# Nanobody variants against a Pseudomonas peptidase

How does a nanobody grip a helical surface crowded with charged and polar side chains? That is the problem posed by this site on a Pseudomonas peptidase: such groups are already well served by water, and a binder must repay the cost of displacing it.

The target sequence is: MALNKSTQELKKHLKGTATNLETTADEILKLASQMKEVDVTAVLQMVNRLYSDADQLKAYADEVRAKRIVRAKLP

The starting nanobody is: QLQLVESGGGLVQAGGSMRLSCAASRNVDDYDMGWHRQAPGKQRELVAKIDDDDINYADSVKGRFTISRDNTKNTVYLQMNSLKVEDTAVYYCAAKGSSSDTTYWGQGTQVTVSS

Modelled complex:
């Protein structure tokens, strides 16, 4: 059975936010690689936090797809 | 970082068919995926895109090209039928998060359609 529209939009939003975090982390790494002087440890800590949060949001999106998380239908 | 690698391009006679593949280093289901092309002396143009279940084609390829994906292989395909000389271009795979301004590009694969 397909997800209702409100629940589909929740899944889409979770995925969108997750990929936005991944894209931001990728861009931070790209910028850091172009710098002559950068604190690599600090950059990696920020980037790893973003990737970790993205992974968690994808796990929530999977729970939405599996109907373990749902939203009520809109009127 | 998200990596996209195209394959399957080459030389084909007009009226022929060809399938392009784009292998991704992340789940293609999470990104808006698409194919673009750039003919010599022209700007890069959208050919096809797939976002969840929404599929869109450029008018010039409707009915001839089909975009699809295989989430188990993290791969997006472009099936090109009834090829014309004007389809000659470098074809690029593209990926974008739905709320992101950043587009990831592959290196491109050449498609040459001879008459």
């Amino acid at each position: 059975m397909a997800l209702n529209k409100s629940t589909q939009e929740l899944k889409k939003h979770l995925k969108g936010t997750a990929t936005n975090l991944e894209t931001t982390a990728d861009e931070i790494l790209k910028l850091a690689s172009q710098m002559k002087e950068v604190d690599v440890t600090a950059v990696l800590q920020m980037v790893n936090r973003l990737y970790s949060d993205a992974d968690q949001l994808k796990a929530y999106a999977d729970e939405v797809r599996a109907k373990r998380i749902v939203r009520a239908k809109l009127p | 970082q998200l990596q996209l690698v195209e394959s399957g391009g080459g030389l084909v006679q007009a009226g022929g068919s060809m399938r392009l593949s784009c292998a991704a280093s992340r789940n293609v289901d999470d990104y808006d995926m698409g194919w673009h092309r750039q003919a010599p002396g022209k700007q890069r143009e959208l050919v096809a895109k797939i976002d969840d279940d929404d599929i869109n084609y450029a008018d010039s390829v409707k009915g001839r090209f089909t975009i699809s994906r295989d989430n188990t292989k993290n791969t997006v395909y472009l099936q090109m039928n009834s090829l014309k000389v004007e389809d000659t271009a470098v074809y690029y795979c593209a990926a974008k998060g739905s709320s992101s301004d950043t587009t990831y590009w592959g290196q491109g694969t050449q498609v040459t359609v001879s008459s």

Every structure and binding outcome here is a computational estimate, and none has been measured. All mutations are in the nanobody, and each variant is made from and compared with the running best, initially the starting design.

1. G97 and S98 in CDR3 both graze target T19, and S98 also grazes target G16. What verdict describes the predicted effect of G97E with S98A on binding? Decline, and a large one, so neither is kept. The variant cannot be placed reliably on the target. Glutamate may not fit where glycine does, but the mutations are not tested separately.

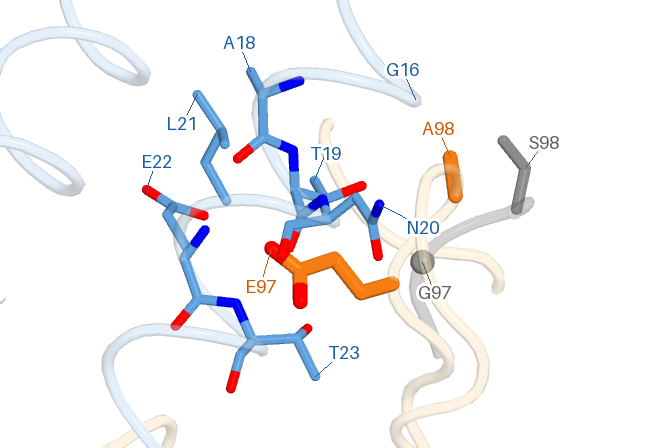
G97E and S98A are laid onto the earlier pose near target G16 and T19, with old side chains gray, new ones orange and target residues blue. Dashes in these pictures mark polar contacts in a single prediction; the discussion ignores those that don't recur across predictions.

2. Which way does predicted affinity move with S98Y, which replaces the serine that brushes target G16 and T19? Sharply upward, and this variant becomes the running best. Y98 lies against target K12 and K15, probably because a flat ring suits the hydrocarbon stems of lysines. Binder D52 gains a salt bridge to target K11, D29 a backbone hydrogen bond to target K15, and S99 contact with target G16. Binder Y31 and Y104 lose hydrogen bonds to target E22 and D26, and T102 leaves target T23.

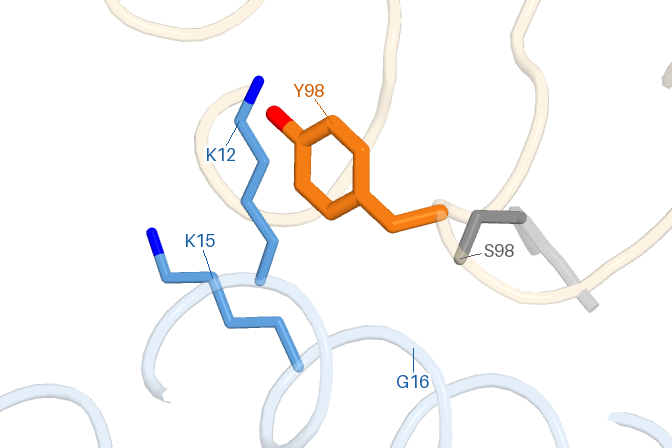
S98Y is shown with target K12, K15 and G16.

3. Y31 in CDR1 rests on target T19. Is the Y31W variant expected to bind less or more avidly than the running best? Far less avidly, and tyrosine stays. No trustworthy model of the complex emerges. The larger indole may be too bulky for the space beside the threonine.

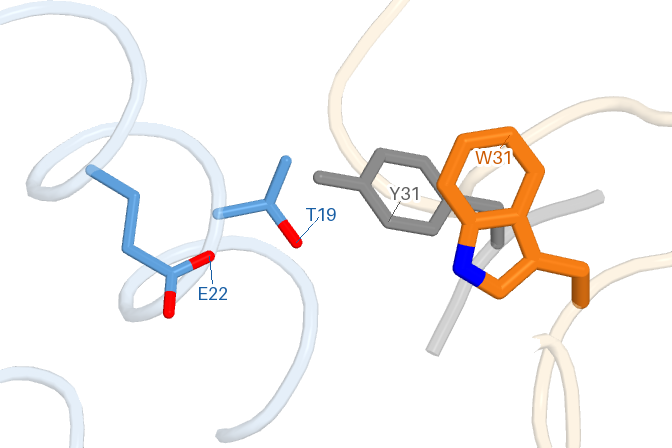
Y31W is shown with target T19 and E22.

4. Framework Y104 now hydrogen bonds to target T23. Does Y104H give better predicted affinity than the running best has? Yes, better affinity, and the mutation is carried forward. H104 makes no lasting target contact. Binder D52, however, settles against target K11 and gains a salt bridge to target K15 as binder D30 loses its own, while binder D53 meets target Q8. A smaller residue here may let CDR2 seat more closely.

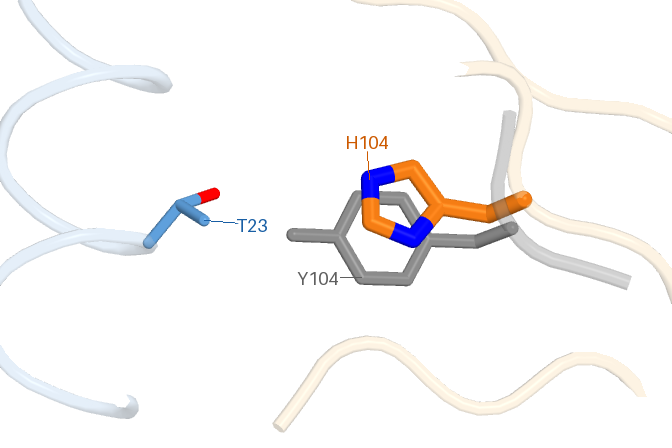
Y104H is shown with target T23.

5. D53 in CDR2 touches target Q8 and K12 and forms salt bridges with target K11 and K12. What is the computed binding consequence of D53E? Essentially none, so aspartate remains. E53 has no stable partner, and nearby contacts rearrange: the salt bridge to target K15 passes from binder D52 to D30. Such compensation, along with the unchanged charge, may explain the tie.

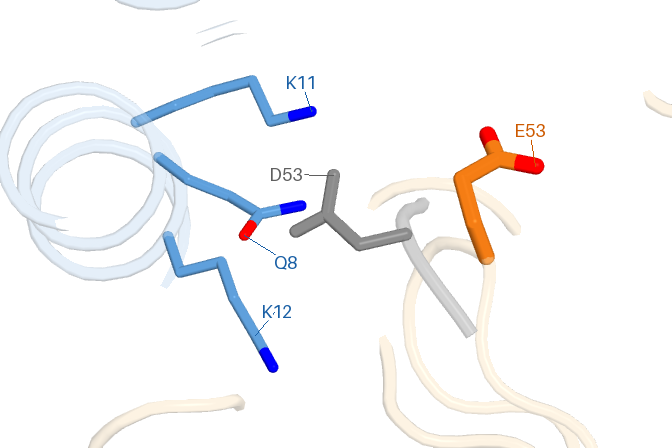
D53E is shown with target Q8, K11 and K12.

6. Where does modelled affinity go when Y31D replaces the ring on target T19 with a short acid? Steeply downward, and the mutation is dropped. The variant finds no dependable binding position. Since tryptophan also fares badly, this spot seems to need tyrosine's particular size and shape.

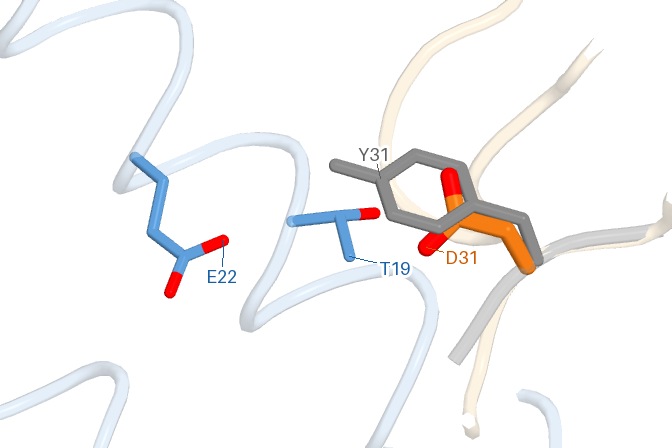
Y31D is laid onto the earlier pose beside target T19 and E22.

7. Y98 lies against target K12 and K15. Is the Y98I variant predicted to bind more or less tightly? Much less tightly, so Y98 stays. Its placement is too uncertain for contacts to be read. Hydrophobicity alone appears insufficient, as a branched aliphatic side chain cannot offer the lysines a broad aromatic face.

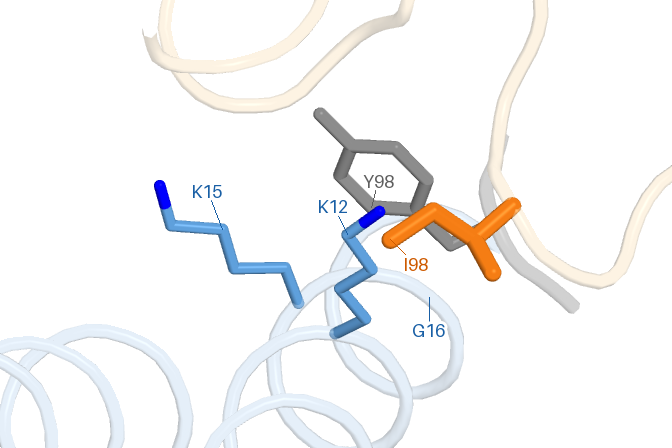
Y98I is shown with target K12, K15 and G16.

8. D30 in CDR1 leans on target K58 and forms a salt bridge with it. Does D30Y improve the computed affinity? No, affinity is poorer, and the running best stands. Y30 contacts target K15 and K58 and hydrogen bonds to target D62. Yet binder D53 loses target Q8 and its salt bridge to target K12, and binder D52 shifts its packing from target K11 to K12. The ring's gains probably do not cover the lost charge and the disturbance to CDR2.

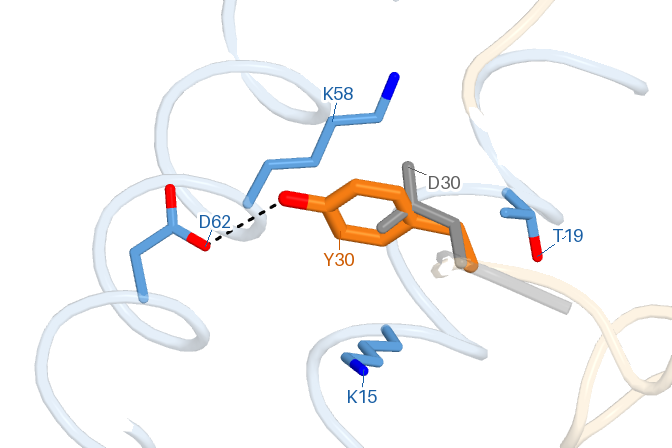
D30Y is shown with target K15, T19, K58 and D62.

9. S99 in CDR3 sits against target G16, and its backbone hydrogen bonds to target N20. What is the predicted result of S99G for binding? Decline, so serine is retained. G99 keeps neither interaction, and binder D53 parts from target Q8. Glycine likely removes a snug contact and leaves the loop too mobile to hold the hydrogen bond.

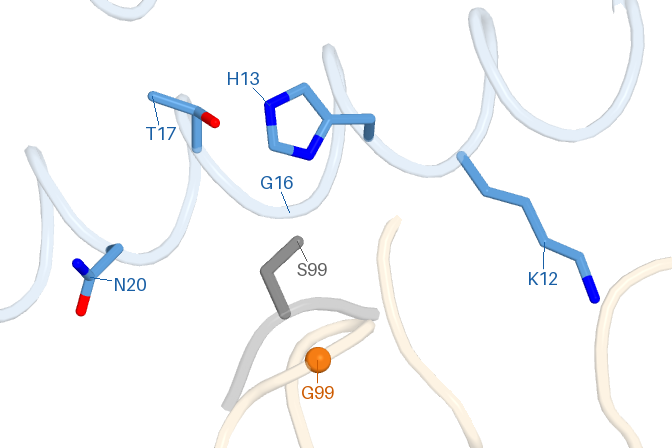
S99G is shown with target H13, G16, T17 and N20.

10. S100 only skims target N20. In which direction does S100H send the expected affinity? Downward, and it is set aside. H100 finds no steady partner, while binder S99 loses its backbone bond to target N20 and binder D53 leaves target Q8. Added bulk may distort the loop, so even a residue with little contact can matter to its neighbor.

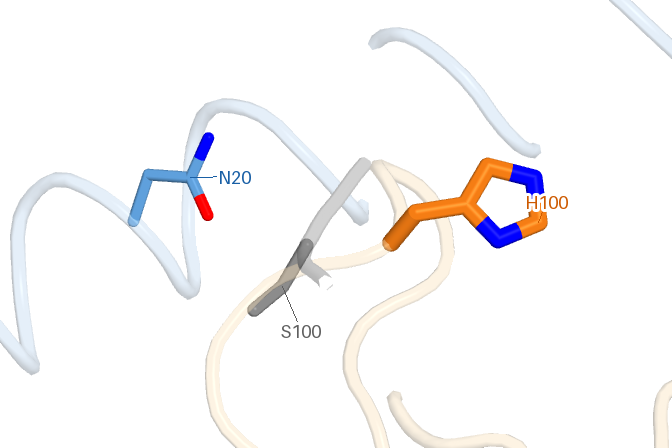
S100H is shown with target N20.

11. The backbone of binder D29 hydrogen bonds to target K15, and binder Y98 rests on target K12 and K15. With D29F and Y98D together, is modelled binding less or more avid? Far less avid, and neither is kept. The nanobody shifts, with F29 against target K58, A61, D62 and R65 and D98 scarcely reaching target K12. Binder D51 and D53 lose their salt bridges to that lysine. Removing the ring at 98 is a plausible cause, though either mutation could contribute.

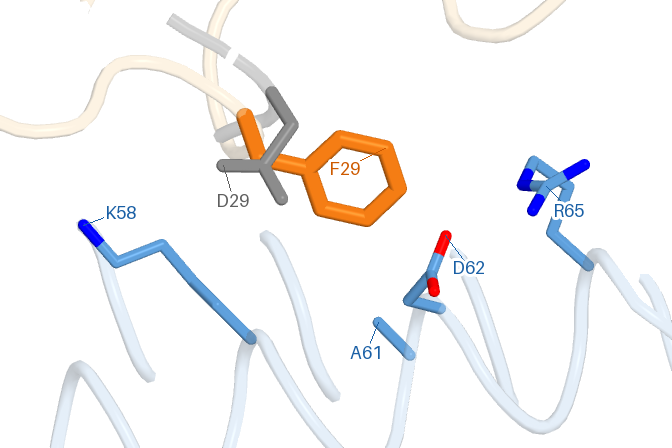
D29F is shown near target K58, A61, D62 and R65, with the old binder laid onto the new pose.

12. Does D29H alone, at the residue whose backbone bonds to target K15, give better predicted affinity? No, much poorer affinity, so D29 stays. The complex has no convincing arrangement. A backbone contact does not explain this sensitivity, although aspartate may help shape CDR1 or complement the nearby positive charge.

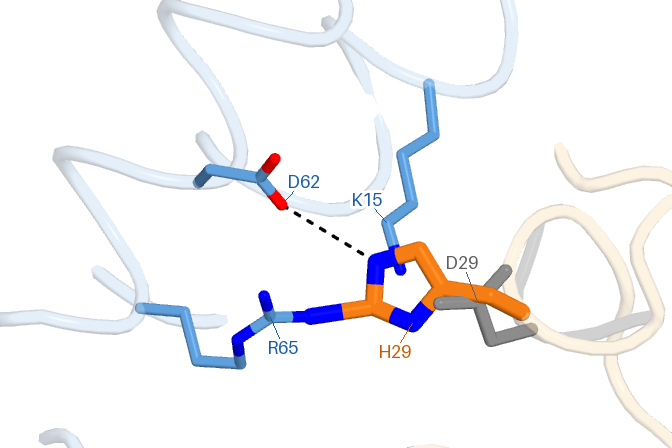
D29H is shown with target K15, D62 and R65.

13. D52 in CDR2 presses on target K11 and pairs its charge with target K11 and K15. Which word sums up the computed effect of D52P on binding? Decline, a severe one, and the mutation is discarded. No reliable bound structure results. Proline removes the charge and constrains the backbone, and either change could undo this part of the interface.

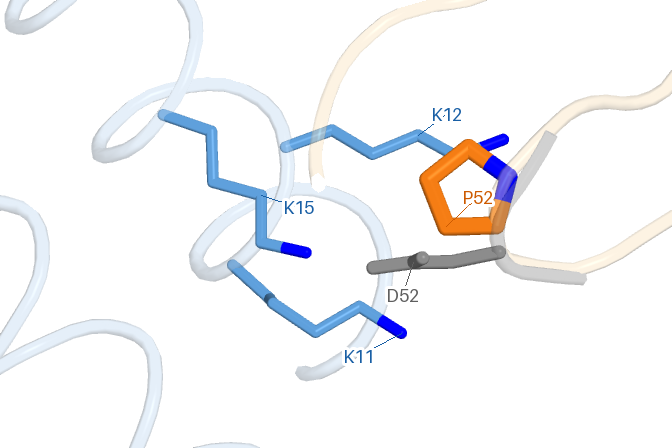
D52P is laid onto the earlier pose beside target K11, K12 and K15.

14. Binder D30 touches and forms a salt bridge with target K58, while binder Y98 lies on target K12 and K15. Which way does predicted affinity move with D30M plus Y98F? Upward, and both enter the running best. M30 lies along target K15 and K58, and F98 preserves the ring's contacts, though binder D53 loses its salt bridge to target K12. The tyrosine hydroxyl looks dispensable, and flexible methionine may suit the lysine stems, but the credit belongs to the pair.

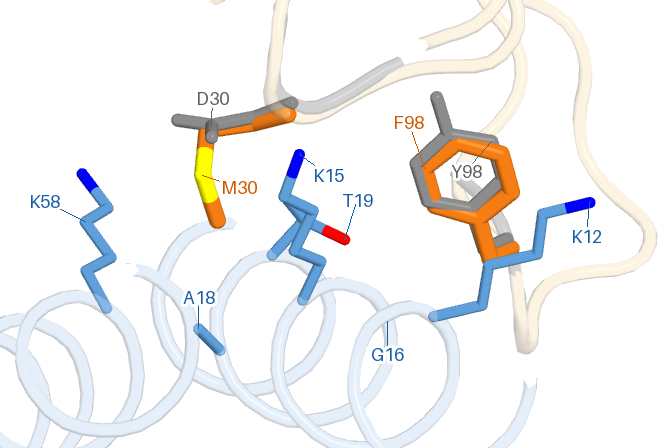
D30M and Y98F are shown with target K12, K15, T19 and K58.

15. Binder M30 contacts target K15 and K58, and binder S99 engages target G16 and N20. Is a variant with M30Y and S99G expected to bind less or more avidly? Far less avidly, so both are dropped. Y30 keeps the lysine contacts and hydrogen bonds to target D62, but G99 lets go of the target. Binder D29 gains a salt bridge to target R65 while nearing the like charge of target D62, and CDR2 loses contacts with target Q8 and K11. Each substitution has been unfavorable in an earlier design, so their costs may add.

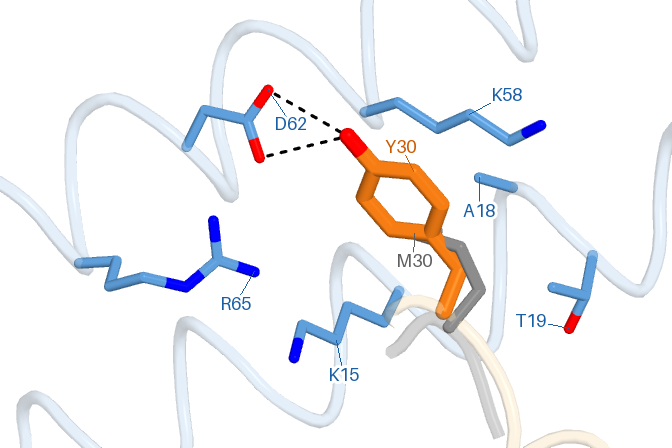
M30Y is shown with target K15, K58, D62 and R65.

16. Binder R26 in CDR1 forms a salt bridge with target D26, and binder D29 bonds through its backbone to target K15. Does R26H with D29Q improve the modelled affinity? No, it is far poorer, and the running best is unchanged. Q29 preserves the backbone bond, but H26 has no stable contact, and CDR2 packing slips from target Q8 and K11. The lost salt bridge, the lost negative charge at 29, or both may be responsible.

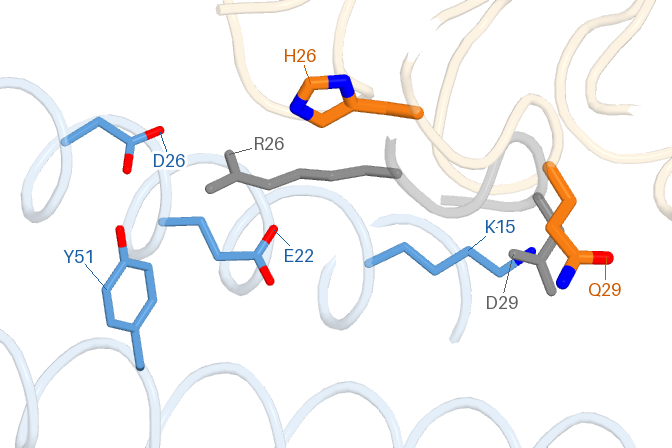
R26H and D29Q are shown with target K15, E22 and D26.

17. What word describes the predicted binding consequence of M30Y alone, replacing the methionine against target K15 and K58? Decline, so methionine stays. Y30 touches target K15, T19 and K58, and binder D29 gains a salt bridge to target K15, but binder D52 and D53 lose their packing on target K11 and Q8. That loss accompanies every tyrosine tried here, suggesting that the rigid ring unsettles CDR2. The steeper fall with S99G added points to a separate cost from glycine.

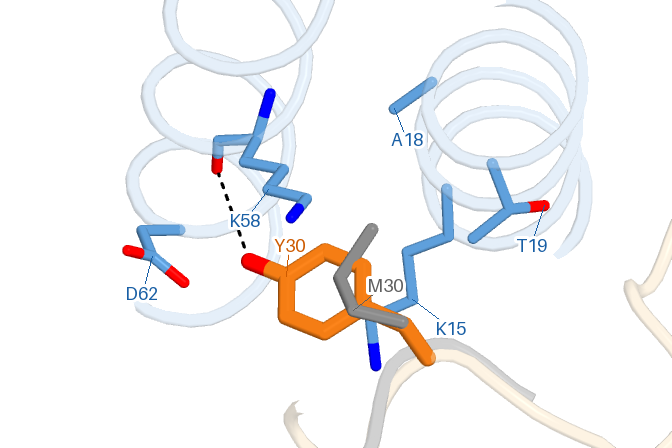
M30Y is shown with target K15, T19, K58 and D62.

Which design is best overall? It is the one carrying D30M, S98F and Y104H relative to the start, and its predicted binding is far better, with a confidently modelled interface.

Its sequence is: QLQLVESGGGLVQAGGSMRLSCAASRNVDMYDMGWHRQAPGKQRELVAKIDDDDINYADSVKGRFTISRDNTKNTVYLQMNSLKVEDTAVYYCAAKGFSSDTTHWGQGTQVTVSS

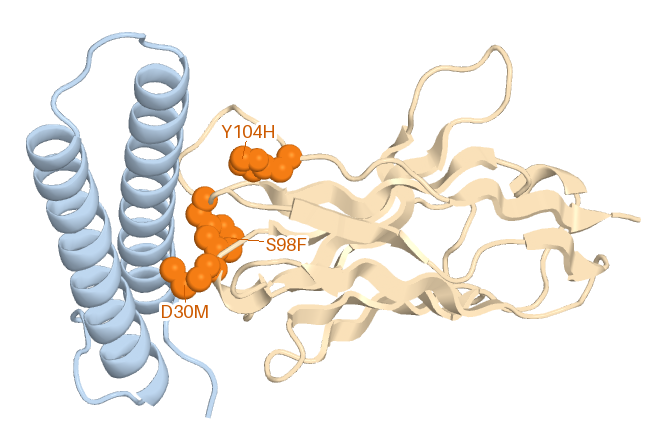
The whole final complex is shown with the target pale blue, the binder pale orange and the side chains that differ from the start as orange spheres.

What does this target want from a binder? The predictions favor meeting its lysines with both nonpolar surface and negative charge. Binder position 98 calls for an aromatic ring, tyrosine or phenylalanine, against target K12 and K15. Methionine at 30, tested only alongside F98, lies against target K15 and K58. In CDR2, D51 pairs with target K12, D52 with target K11 and K15, and D53 with target K11, although glutamate at 53 does about as well.

Around that core, the predictions favor binder Y31 on target T19, S99 against target G16 and N20, and a small serine at 100. They also favor keeping binder D29 beside target K15 and, less certainly, binder R26 opposite target D26. Histidine is preferred to tyrosine at 104, apparently for indirect reasons.

What should a binder avoid? The predictions go against isoleucine at 98, tryptophan or aspartate at 31, tyrosine at 30, histidine at 29 or 100, proline at 52 and glycine at 99. More broadly, they disfavor extra CDR1 contacts that come at the expense of CDR2 packing on target Q8 and K11.